The target is a thioesterase from Lawsonella.

Target sequence: MSPRAGNYSCELEIRWSDFDQLGEVTDTTYVELAREARLRFVKDTWIRRGFTAPPMVVRHLEVDYLKPLLFGMEKVKVELTVQAVTASSYTLRHELRDERGDVVAVVDSVLVAFDVDSRRQVELEPALQLMLTEYQAAADGEQ

Starting nanobody, numbered sequentially along the chain: EVQLVESGGGVVQPGGSLRLSCVASRITYRLLQMAWYRQTPGNQRDWLATITIAGTAYYADSVKGRFTVSRDNAKNTVYLQMNSLRPEDTALYYCRDDVRRYWGQGTLVTVSS

The predicted pose of the binder on its target:
Amino acid sequence: MSPRAGNYSCELEIRWSDFDQLGEVTDTTYVELAREARLRFVKDTWIRRGFTAPPMVVRHLEVDYLKPLLFGMEKVKVELTVQAVTASSYTLRHELRDERGDVVAVVDSVLVAFDVDSRRQVELEPALQLMLTEYQAAADGEQ
Amino acid sequence: EVQLVESGGGVVQPGGSLRLSCVASRITYRLLQMAWYRQTPGNQRDWLATITIAGTAYYADSVKGRFTVSRDNAKNTVYLQMNSLRPEDTALYYCRDDVRRYWGQGTLVTVSS
Repeated sequence: MSPRAGNYSCELEIRWSDFDQLGEVTDTTYVELAREARLRFVKDTWIRRGFTAPPMVVRHLEVDYLKPLLFGMEKVKVELTVQAVTASSYTLRHELRDERGDVVAVVDSVLVAFDVDSRRQVELEPALQLMLTEYQAAADGEQ
Repeated sequence: EVQLVESGGGVVQPGGSLRLSCVASRITYRLLQMAWYRQTPGNQRDWLATITIAGTAYYADSVKGRFTVSRDNAKNTVYLQMNSLRPEDTALYYCRDDVRRYWGQGTLVTVSS
């Protein structure tokens, strides 16, 4: 019954400057919160294991805005799941939750490894691909 | 330009062991995240093992338990210890700098049947 999910989560502060004049977190702020969570994910999983993080760019971004984050809310929890890994990309799902645990937004990003000198998409090394699969949701309840 | 130089290849009987080494051609070139691959004629290079800067190791299923990747930072050298060698391990073995994407020239391992 308990599928093994390679979950990563972190908690981020919402800054008072993140709210618009209506007292809601602006739409671009959700993307920035997802980016911050991704940077922490890279630090806590990738860098801590000694991987050198290759330059990555977002090739595709989808956002589903479900509930507002309202003025007075101080923190958001971001749960990250690897949705897909290919030879040159991975897809990261960010579920943003308010302090009550409600999902307020879902951000999916496709990240591609990029070589700045050649200006081309490059491979993810096989060990990194393997590491990323540890954070995929288990499909059939394996642990 | 920097070249990665593999050594330690040779002829060994099945069940035998070899240790491969990988160094850089310039003393000032620090080995970072490094990997071992092998290639048989007409085929793509197959990934075998990776060792991170911190010394964490990852292995392909085909060699897990028989091969061990390690590093000696004082000697700026990465190793591949190959045990219980089989004829199918016969190949040209390469080290690769995964960060800078450089390949070595390869060292030949022959496991005689």

Every structure and binding outcome here comes from a model, and none has been measured.

## Design 1: position 33

We begin in the binder's CDR1 with Gln33Glu. The glutamine lies against the target's Phe51 and hydrogen-bonds to its Glu125 and the backbone of its Thr52.

Predicted binding is greatly reduced, and the starting design remains the incumbent. The model cannot place the variant reliably, so we have no new contacts to read. Glutamate keeps the shape, but it probably suffers from losing a hydrogen-bond donor and bringing negative charge near Glu125.

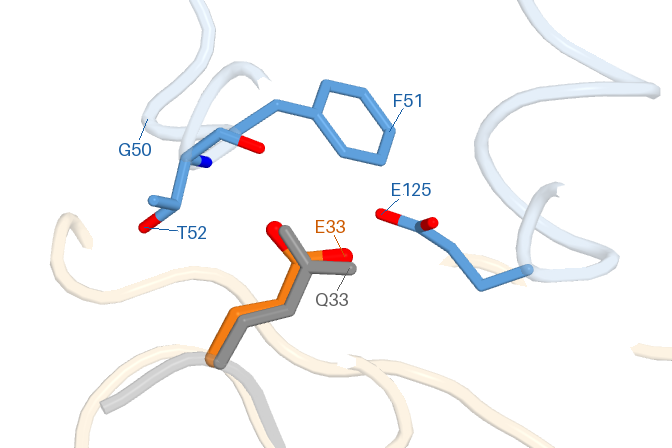
Gln33Glu is overlaid on the earlier pose near target Phe51, Thr52 and Glu125, with the old side chain gray, the new one orange and target residues blue. Each close-up shows one of several predicted models, with close polar atoms joined by dashes; the text follows the consensus of the predictions, so the two can differ.

## Design 2: position 52

Next comes Thr52Ile, in CDR2. The binder's threonine hydrogen-bonds to the backbone of target Arg49 and rests on Gly50 and Phe51 in the adjoining loop.

Here predicted binding is sharply reduced, and the incumbent stays. No dependable pose emerges. Isoleucine is larger and has no hydroxyl, so it plausibly fits badly this close to the target's backbone.

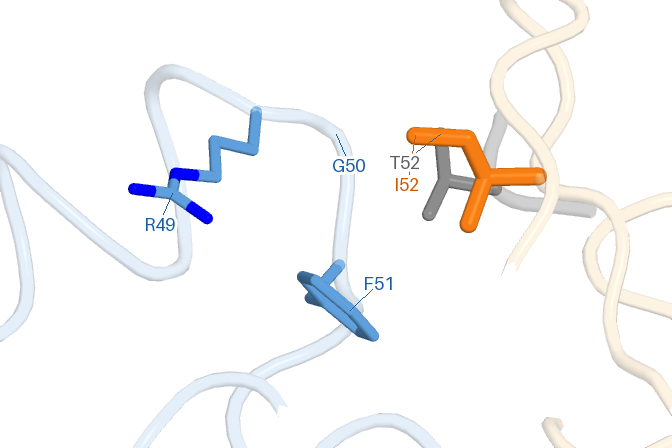
Thr52Ile is shown with target Arg49, Gly50 and Phe51.

## Design 3: position 58

Further along CDR2 we try Tyr58Arg. The tyrosine ring covers a nonpolar patch formed by the target's Phe51, Ala127 and Leu130.

Predicted binding is reduced by a wide margin, so we drop the edit. The complex is too uncertain to interpret, but a flexible, charged chain seems a poor substitute for a ring on this surface.

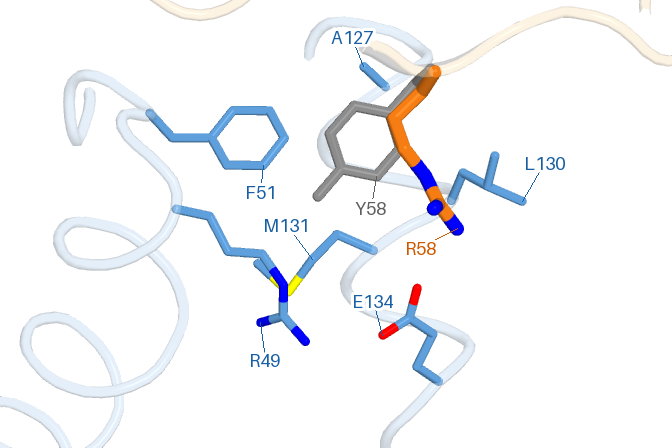
Tyr58Arg is overlaid on the earlier pose near target Phe51, Ala127 and Leu130.

## Design 4: position 98

Now to CDR3, with Asp98Thr. The aspartate sits against the target's Glu125, putting like charges close together.

Predicted binding is improved, and this design becomes the incumbent. Threonine still touches Glu125, and relief of the repulsion is the likely benefit. That glutamate also changes partners, losing its hydrogen bond with the binder's Gln33 and gaining one with the binder's Thr50.

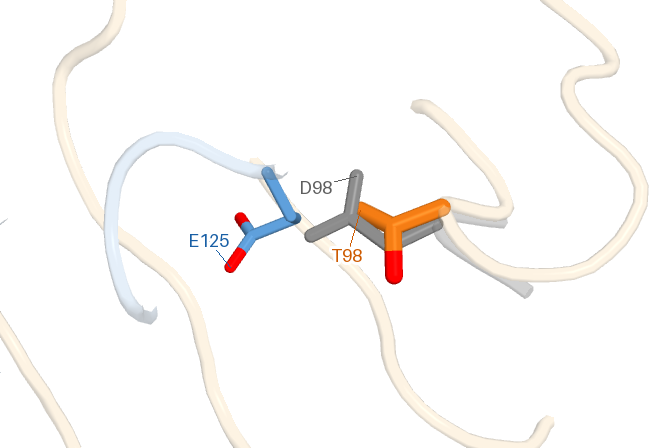
Asp98Thr appears beside target Glu125.

## Design 5: position 58

We try Tyr58Arg on the new incumbent, where the tyrosine touches target Phe51, Ala127, Leu130 and Met131.

The edit leaves predicted binding reduced and is set aside. This time there is a pose to examine. Arginine reaches the same residues and forms a salt bridge with target Glu134, but it also approaches the positive Arg49. That repulsion, along with the missing ring, may outweigh the salt bridge.

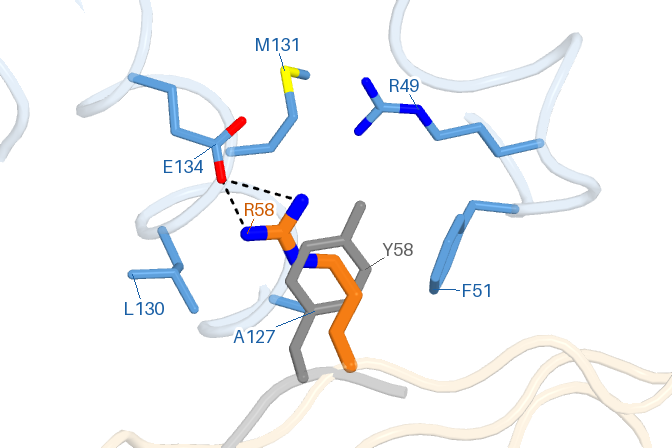
Tyr58Arg is drawn among target Arg49, Phe51, Ala127 and Glu134.

## Design 6: position 50

The edit is Thr50Ser. This CDR2 threonine hydrogen-bonds to the target's Glu125 and sits snugly against both Glu125 and Ala127.

With serine, predicted binding is reduced, so we keep threonine. The hydrogen bond survives while the packing disappears, which suggests that threonine's methyl group fills useful space.

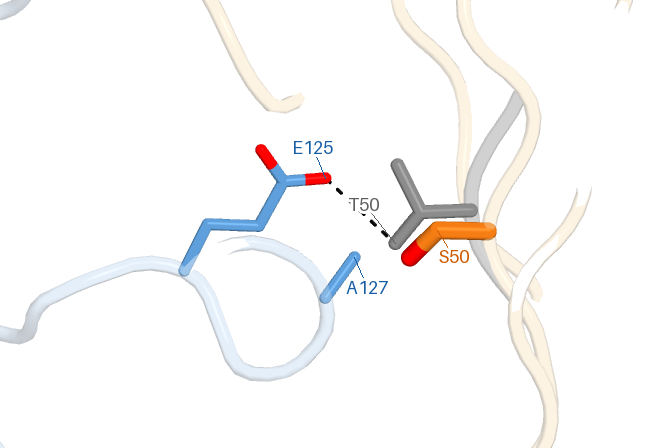
Thr50Ser is shown with target Glu125 and Ala127.

## Design 7: position 101

Back in CDR3, we make Arg101His. The arginine leans on the target's Val122.

Predicted binding is reduced, and the incumbent holds. Histidine touches both Val122 and Asp115 of the target, while the binder's Tyr58 loses contact with Leu130. The contacts give no clear explanation, though a shorter, mostly neutral side chain may suit this acidic neighbourhood less well.

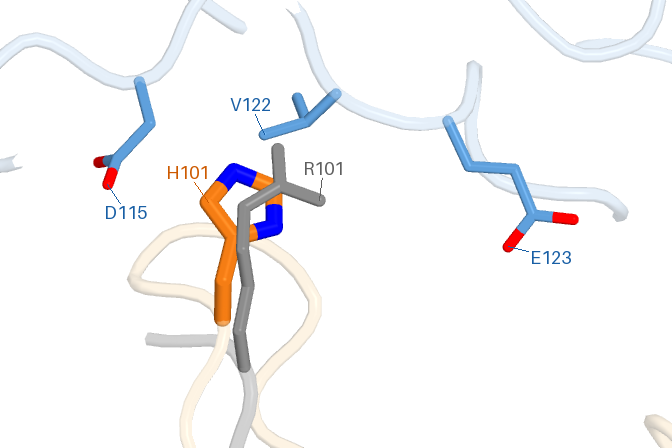
Arg101His appears near target Asp115, Val122 and Glu123.

## Design 8: position 101

At the same site we try Arg101Pro, again replacing the arginine that rests on target Val122.

This time predicted binding is severely reduced, and arginine stays. The model finds no convincing arrangement. Proline removes the charge and restricts the backbone, so it may distort CDR3.

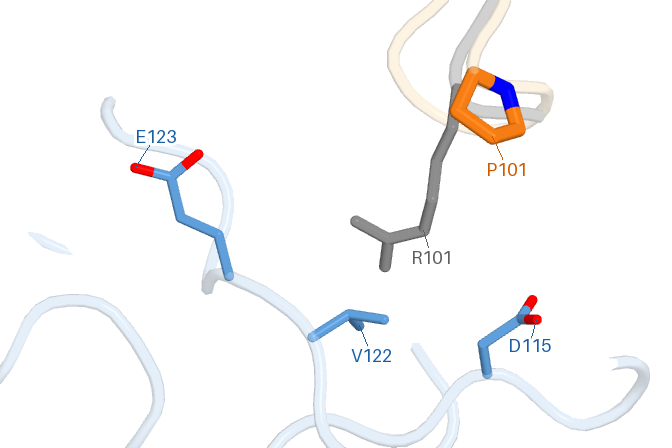
Arg101Pro is drawn with target Asp115, Val122 and Glu123.

## Design 9: position 58

Tyr58Phe removes just the hydroxyl from the ring that covers target Phe51, Ala127, Leu130 and Met131.

We find predicted binding improved, and we have a new incumbent. Phenylalanine touches Arg49, Phe51, Ala127 and Met131. Elsewhere, the binder's Arg96 switches its salt bridge from target Glu123 to Glu125, and the binder's Thr50 lets go of Glu125. A wholly nonpolar ring probably suits the patch better, although those shifts may contribute.

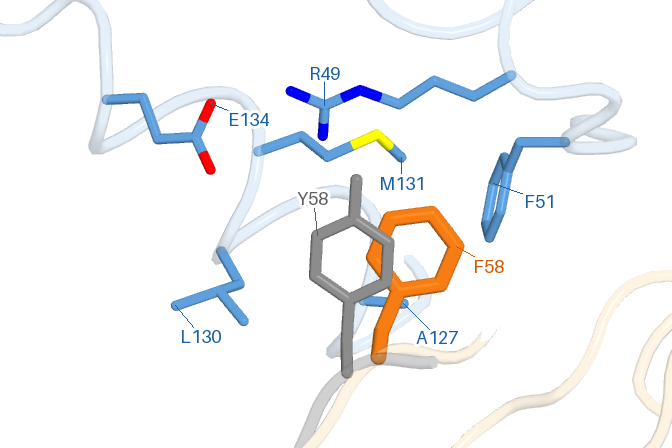
Tyr58Phe is shown with target Arg49, Phe51, Ala127 and Met131.

## Design 10: positions 58, 98 and 99

Here we combine Phe58Trp, Thr98Arg and Val99Leu. In the incumbent, Phe58 lies on the patch around target Phe51, Thr98 touches target Glu125, and Val99 touches target Thr52.

Together they leave predicted binding greatly reduced, and none is kept. There is no trustworthy pose. Each edit adds bulk, so crowding is plausible, but we cannot single out a cause.

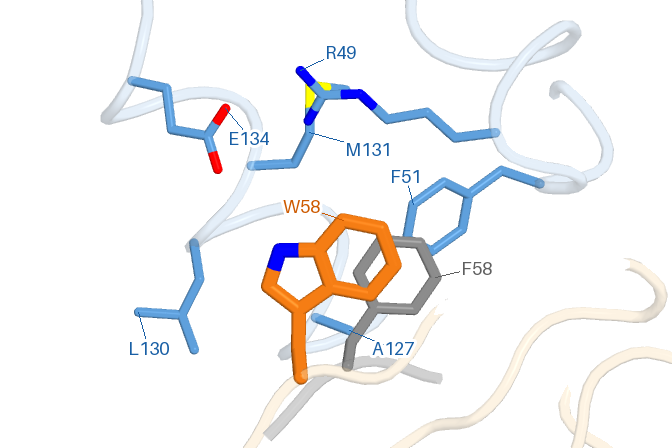
Phe58Trp is drawn near target Phe51, Ala127 and Met131.

## Design 11: position 52

We turn to Thr52Ser. In the incumbent, the binder's threonine touches target Gly50 and Phe51 but no longer hydrogen-bonds to Arg49.

Predicted binding is improved, and serine is carried forward. It restores the bond to the Arg49 backbone, and the binder's Ile53 gains a backbone-to-backbone hydrogen bond with target Gly50. The salt bridge between binder Arg96 and target Glu125 is lost. A smaller side chain seems to let CDR2 settle closer to the target loop, which also fits the isoleucine result.

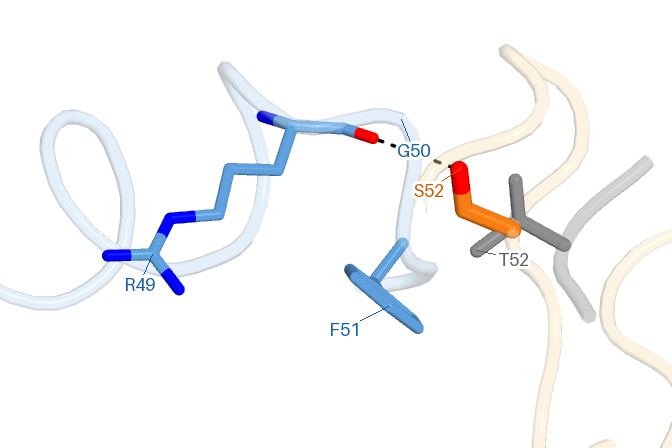
Thr52Ser appears against target Arg49, Gly50 and Phe51.

## Design 12: positions 54, 56 and 101

This design carries Ala54Lys, Thr56Val and Arg101Lys. Ala54 only grazes target Arg49 and Gly50. Thr56 hydrogen-bonds to the Arg49 backbone and touches Arg49 and Phe51. Arg101 now forms a salt bridge with target Asp115, as well as touching Val122.

For the set, predicted binding is improved, so all three enter the incumbent. Lys54 lies along Arg49 and Gly50 and hydrogen-bonds to the backbone of target Arg48. Val56 keeps the packing without the hydrogen bond, and Lys101 pairs with Glu125 instead of Asp115. Any of these could help, and their effects cannot be separated.

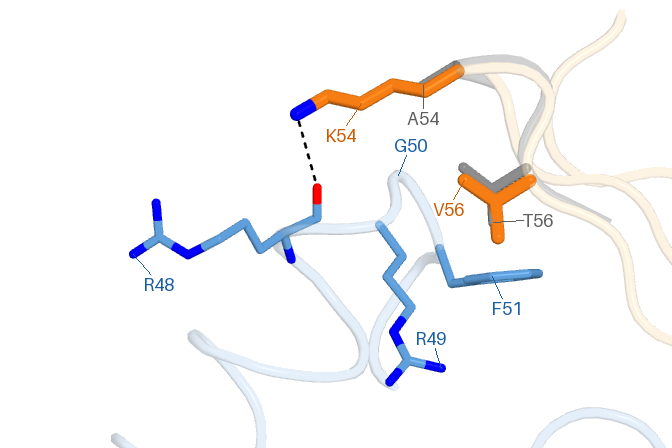
Thr56Val and Ala54Lys are shown with target Arg48, Arg49, Gly50 and Phe51.

## Design 13: positions 51, 56 and 58

Next are Ile51Tyr, Val56Leu and Phe58Tyr. The binder's Ile51 just brushes the target's Phe51. Val56 rests on target Arg49 and Phe51, and Phe58 covers Phe51, Ala127, Leu130 and Met131.

The combination has reduced predicted binding, and the incumbent stands. Tyr51 and Leu56 make much the same contacts as before, while Tyr58 adds hydrogen bonds to target Arg49 and Glu134. The contacts do not explain the loss. It agrees with the earlier preference for phenylalanine, but the other edits may share responsibility.

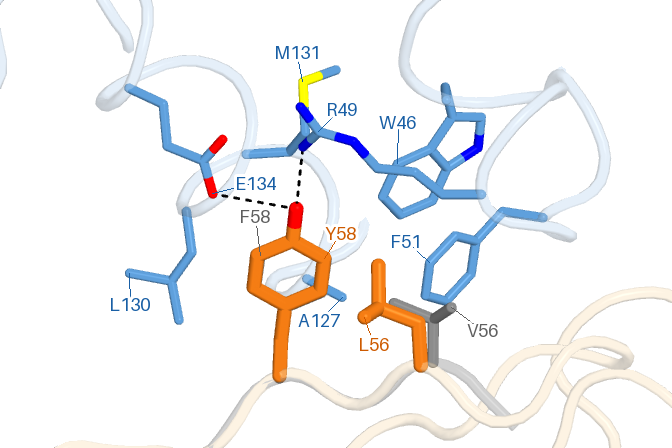
Phe58Tyr and Val56Leu are drawn near target Arg49, Phe51 and Glu134.

## Design 14: position 53

Now consider Ile53Arg. The isoleucine touches target Gly50, and their backbones share a hydrogen bond.

Predicted binding is essentially unchanged, so we retain the incumbent. Arginine keeps the backbone bond and trades the packing for a hydrogen bond to target Thr52. The backbone may matter more here than the side chain.

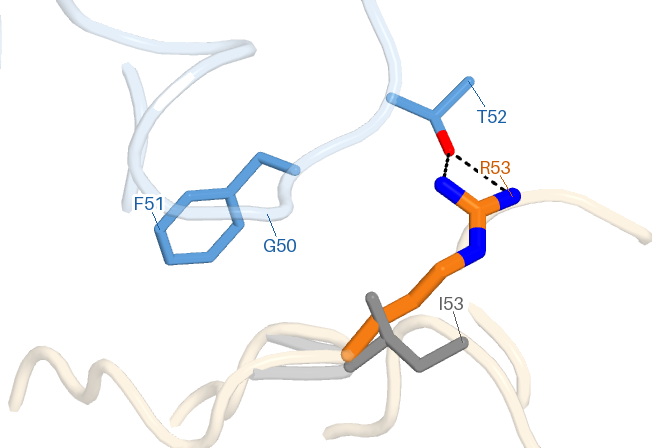
Ile53Arg is shown with target Gly50, Phe51 and Thr52.

## Design 15: positions 52, 53 and 58

We combine Ser52Val, Ile53His and Phe58Glu. Ser52 and Ile53 hydrogen-bond to the backbone of target Arg49 and Gly50 respectively, and Phe58 covers the nonpolar patch.

Predicted binding is heavily reduced, and we discard all three. The placement is unreliable. Losing the serine hydroxyl and putting a charge on the patch are both plausible causes, though neither is isolated.

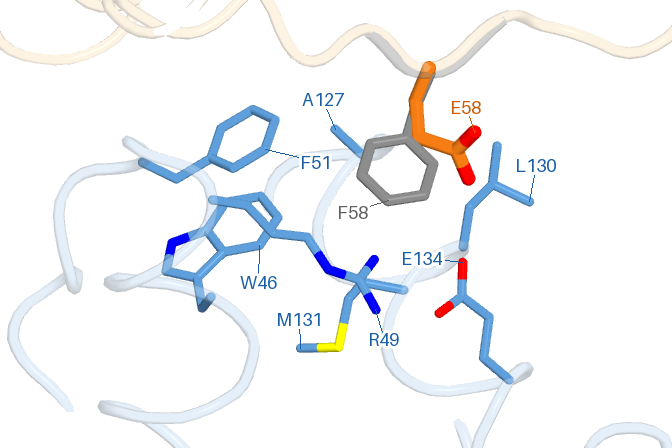
Phe58Glu is overlaid on the earlier pose near target Phe51, Ala127, Leu130 and Met131.

## Design 16: positions 52, 58 and 98

The edits are Ser52Arg, Phe58Tyr and Thr98Ile. Ser52 nestles against target Arg49, Gly50 and Phe51, Phe58 lies on the patch, and Thr98 now hardly reaches target Glu125.

The result is greatly reduced predicted binding, and the incumbent stays. No credible pose is found. A long arginine where serine fits closely is a natural suspect, but the edits were made together.

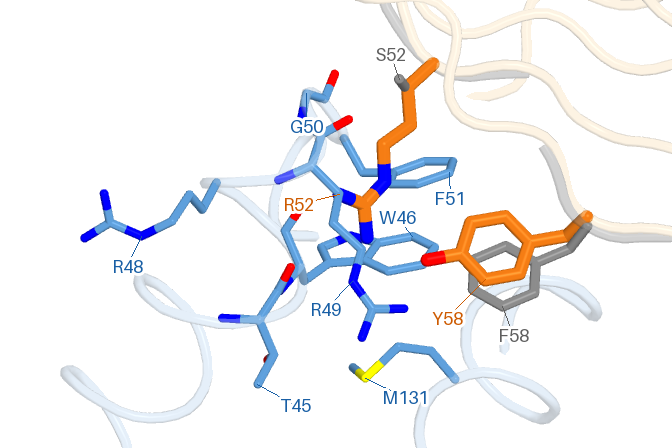
Phe58Tyr and Ser52Arg are overlaid on the earlier pose near target Arg49, Gly50, Phe51 and Met131.

The best design overall is design 12, carrying Thr52Ser, Ala54Lys, Thr56Val, Tyr58Phe, Asp98Thr and Arg101Lys. Its predicted binding is greatly improved over the start, and its interface is modelled with confidence.

Final sequence: EVQLVESGGGVVQPGGSLRLSCVASRITYRLLQMAWYRQTPGNQRDWLATISIKGVAFYADSVKGRFTVSRDNAKNTVYLQMNSLRPEDTALYYCRDTVRKYWGQGTLVTVSS

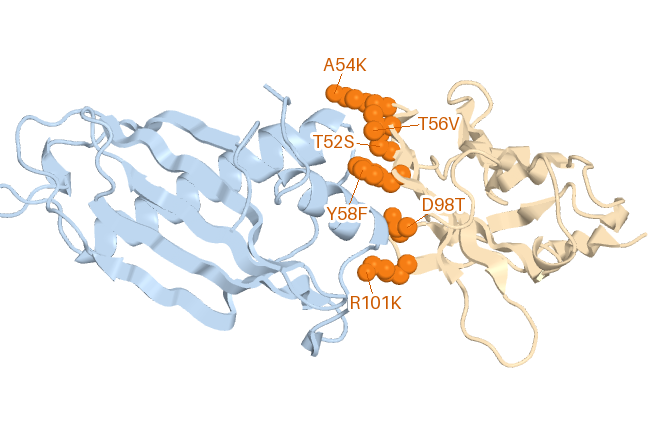
The final complex shows the target in pale blue and the binder in pale orange, with side chains that differ from the start as orange spheres.

So what does this target want? On the nonpolar patch of target Phe51, Ala127, Leu130 and Met131, the predictions favor phenylalanine at binder position 58, supported by Thr50 and the framework's Trp47, which was never varied.

Along the target's Arg48 to Thr52, they favor a close fit with hydrogen bonds to the backbone. That means a small serine at binder position 52 and a neutral glutamine at 33, while 53 tolerates isoleucine or arginine. The binder's Lys54, Val56 and Val99 also line this stretch, though none was tested alone.

Near target Glu125, they favor a neutral threonine at binder position 98 and probably a long, positive side chain at 101. They argue against acidic residues at 33 or 98, extra bulk at 52, trimming Thr50, arginine at 58, and histidine or proline at 101.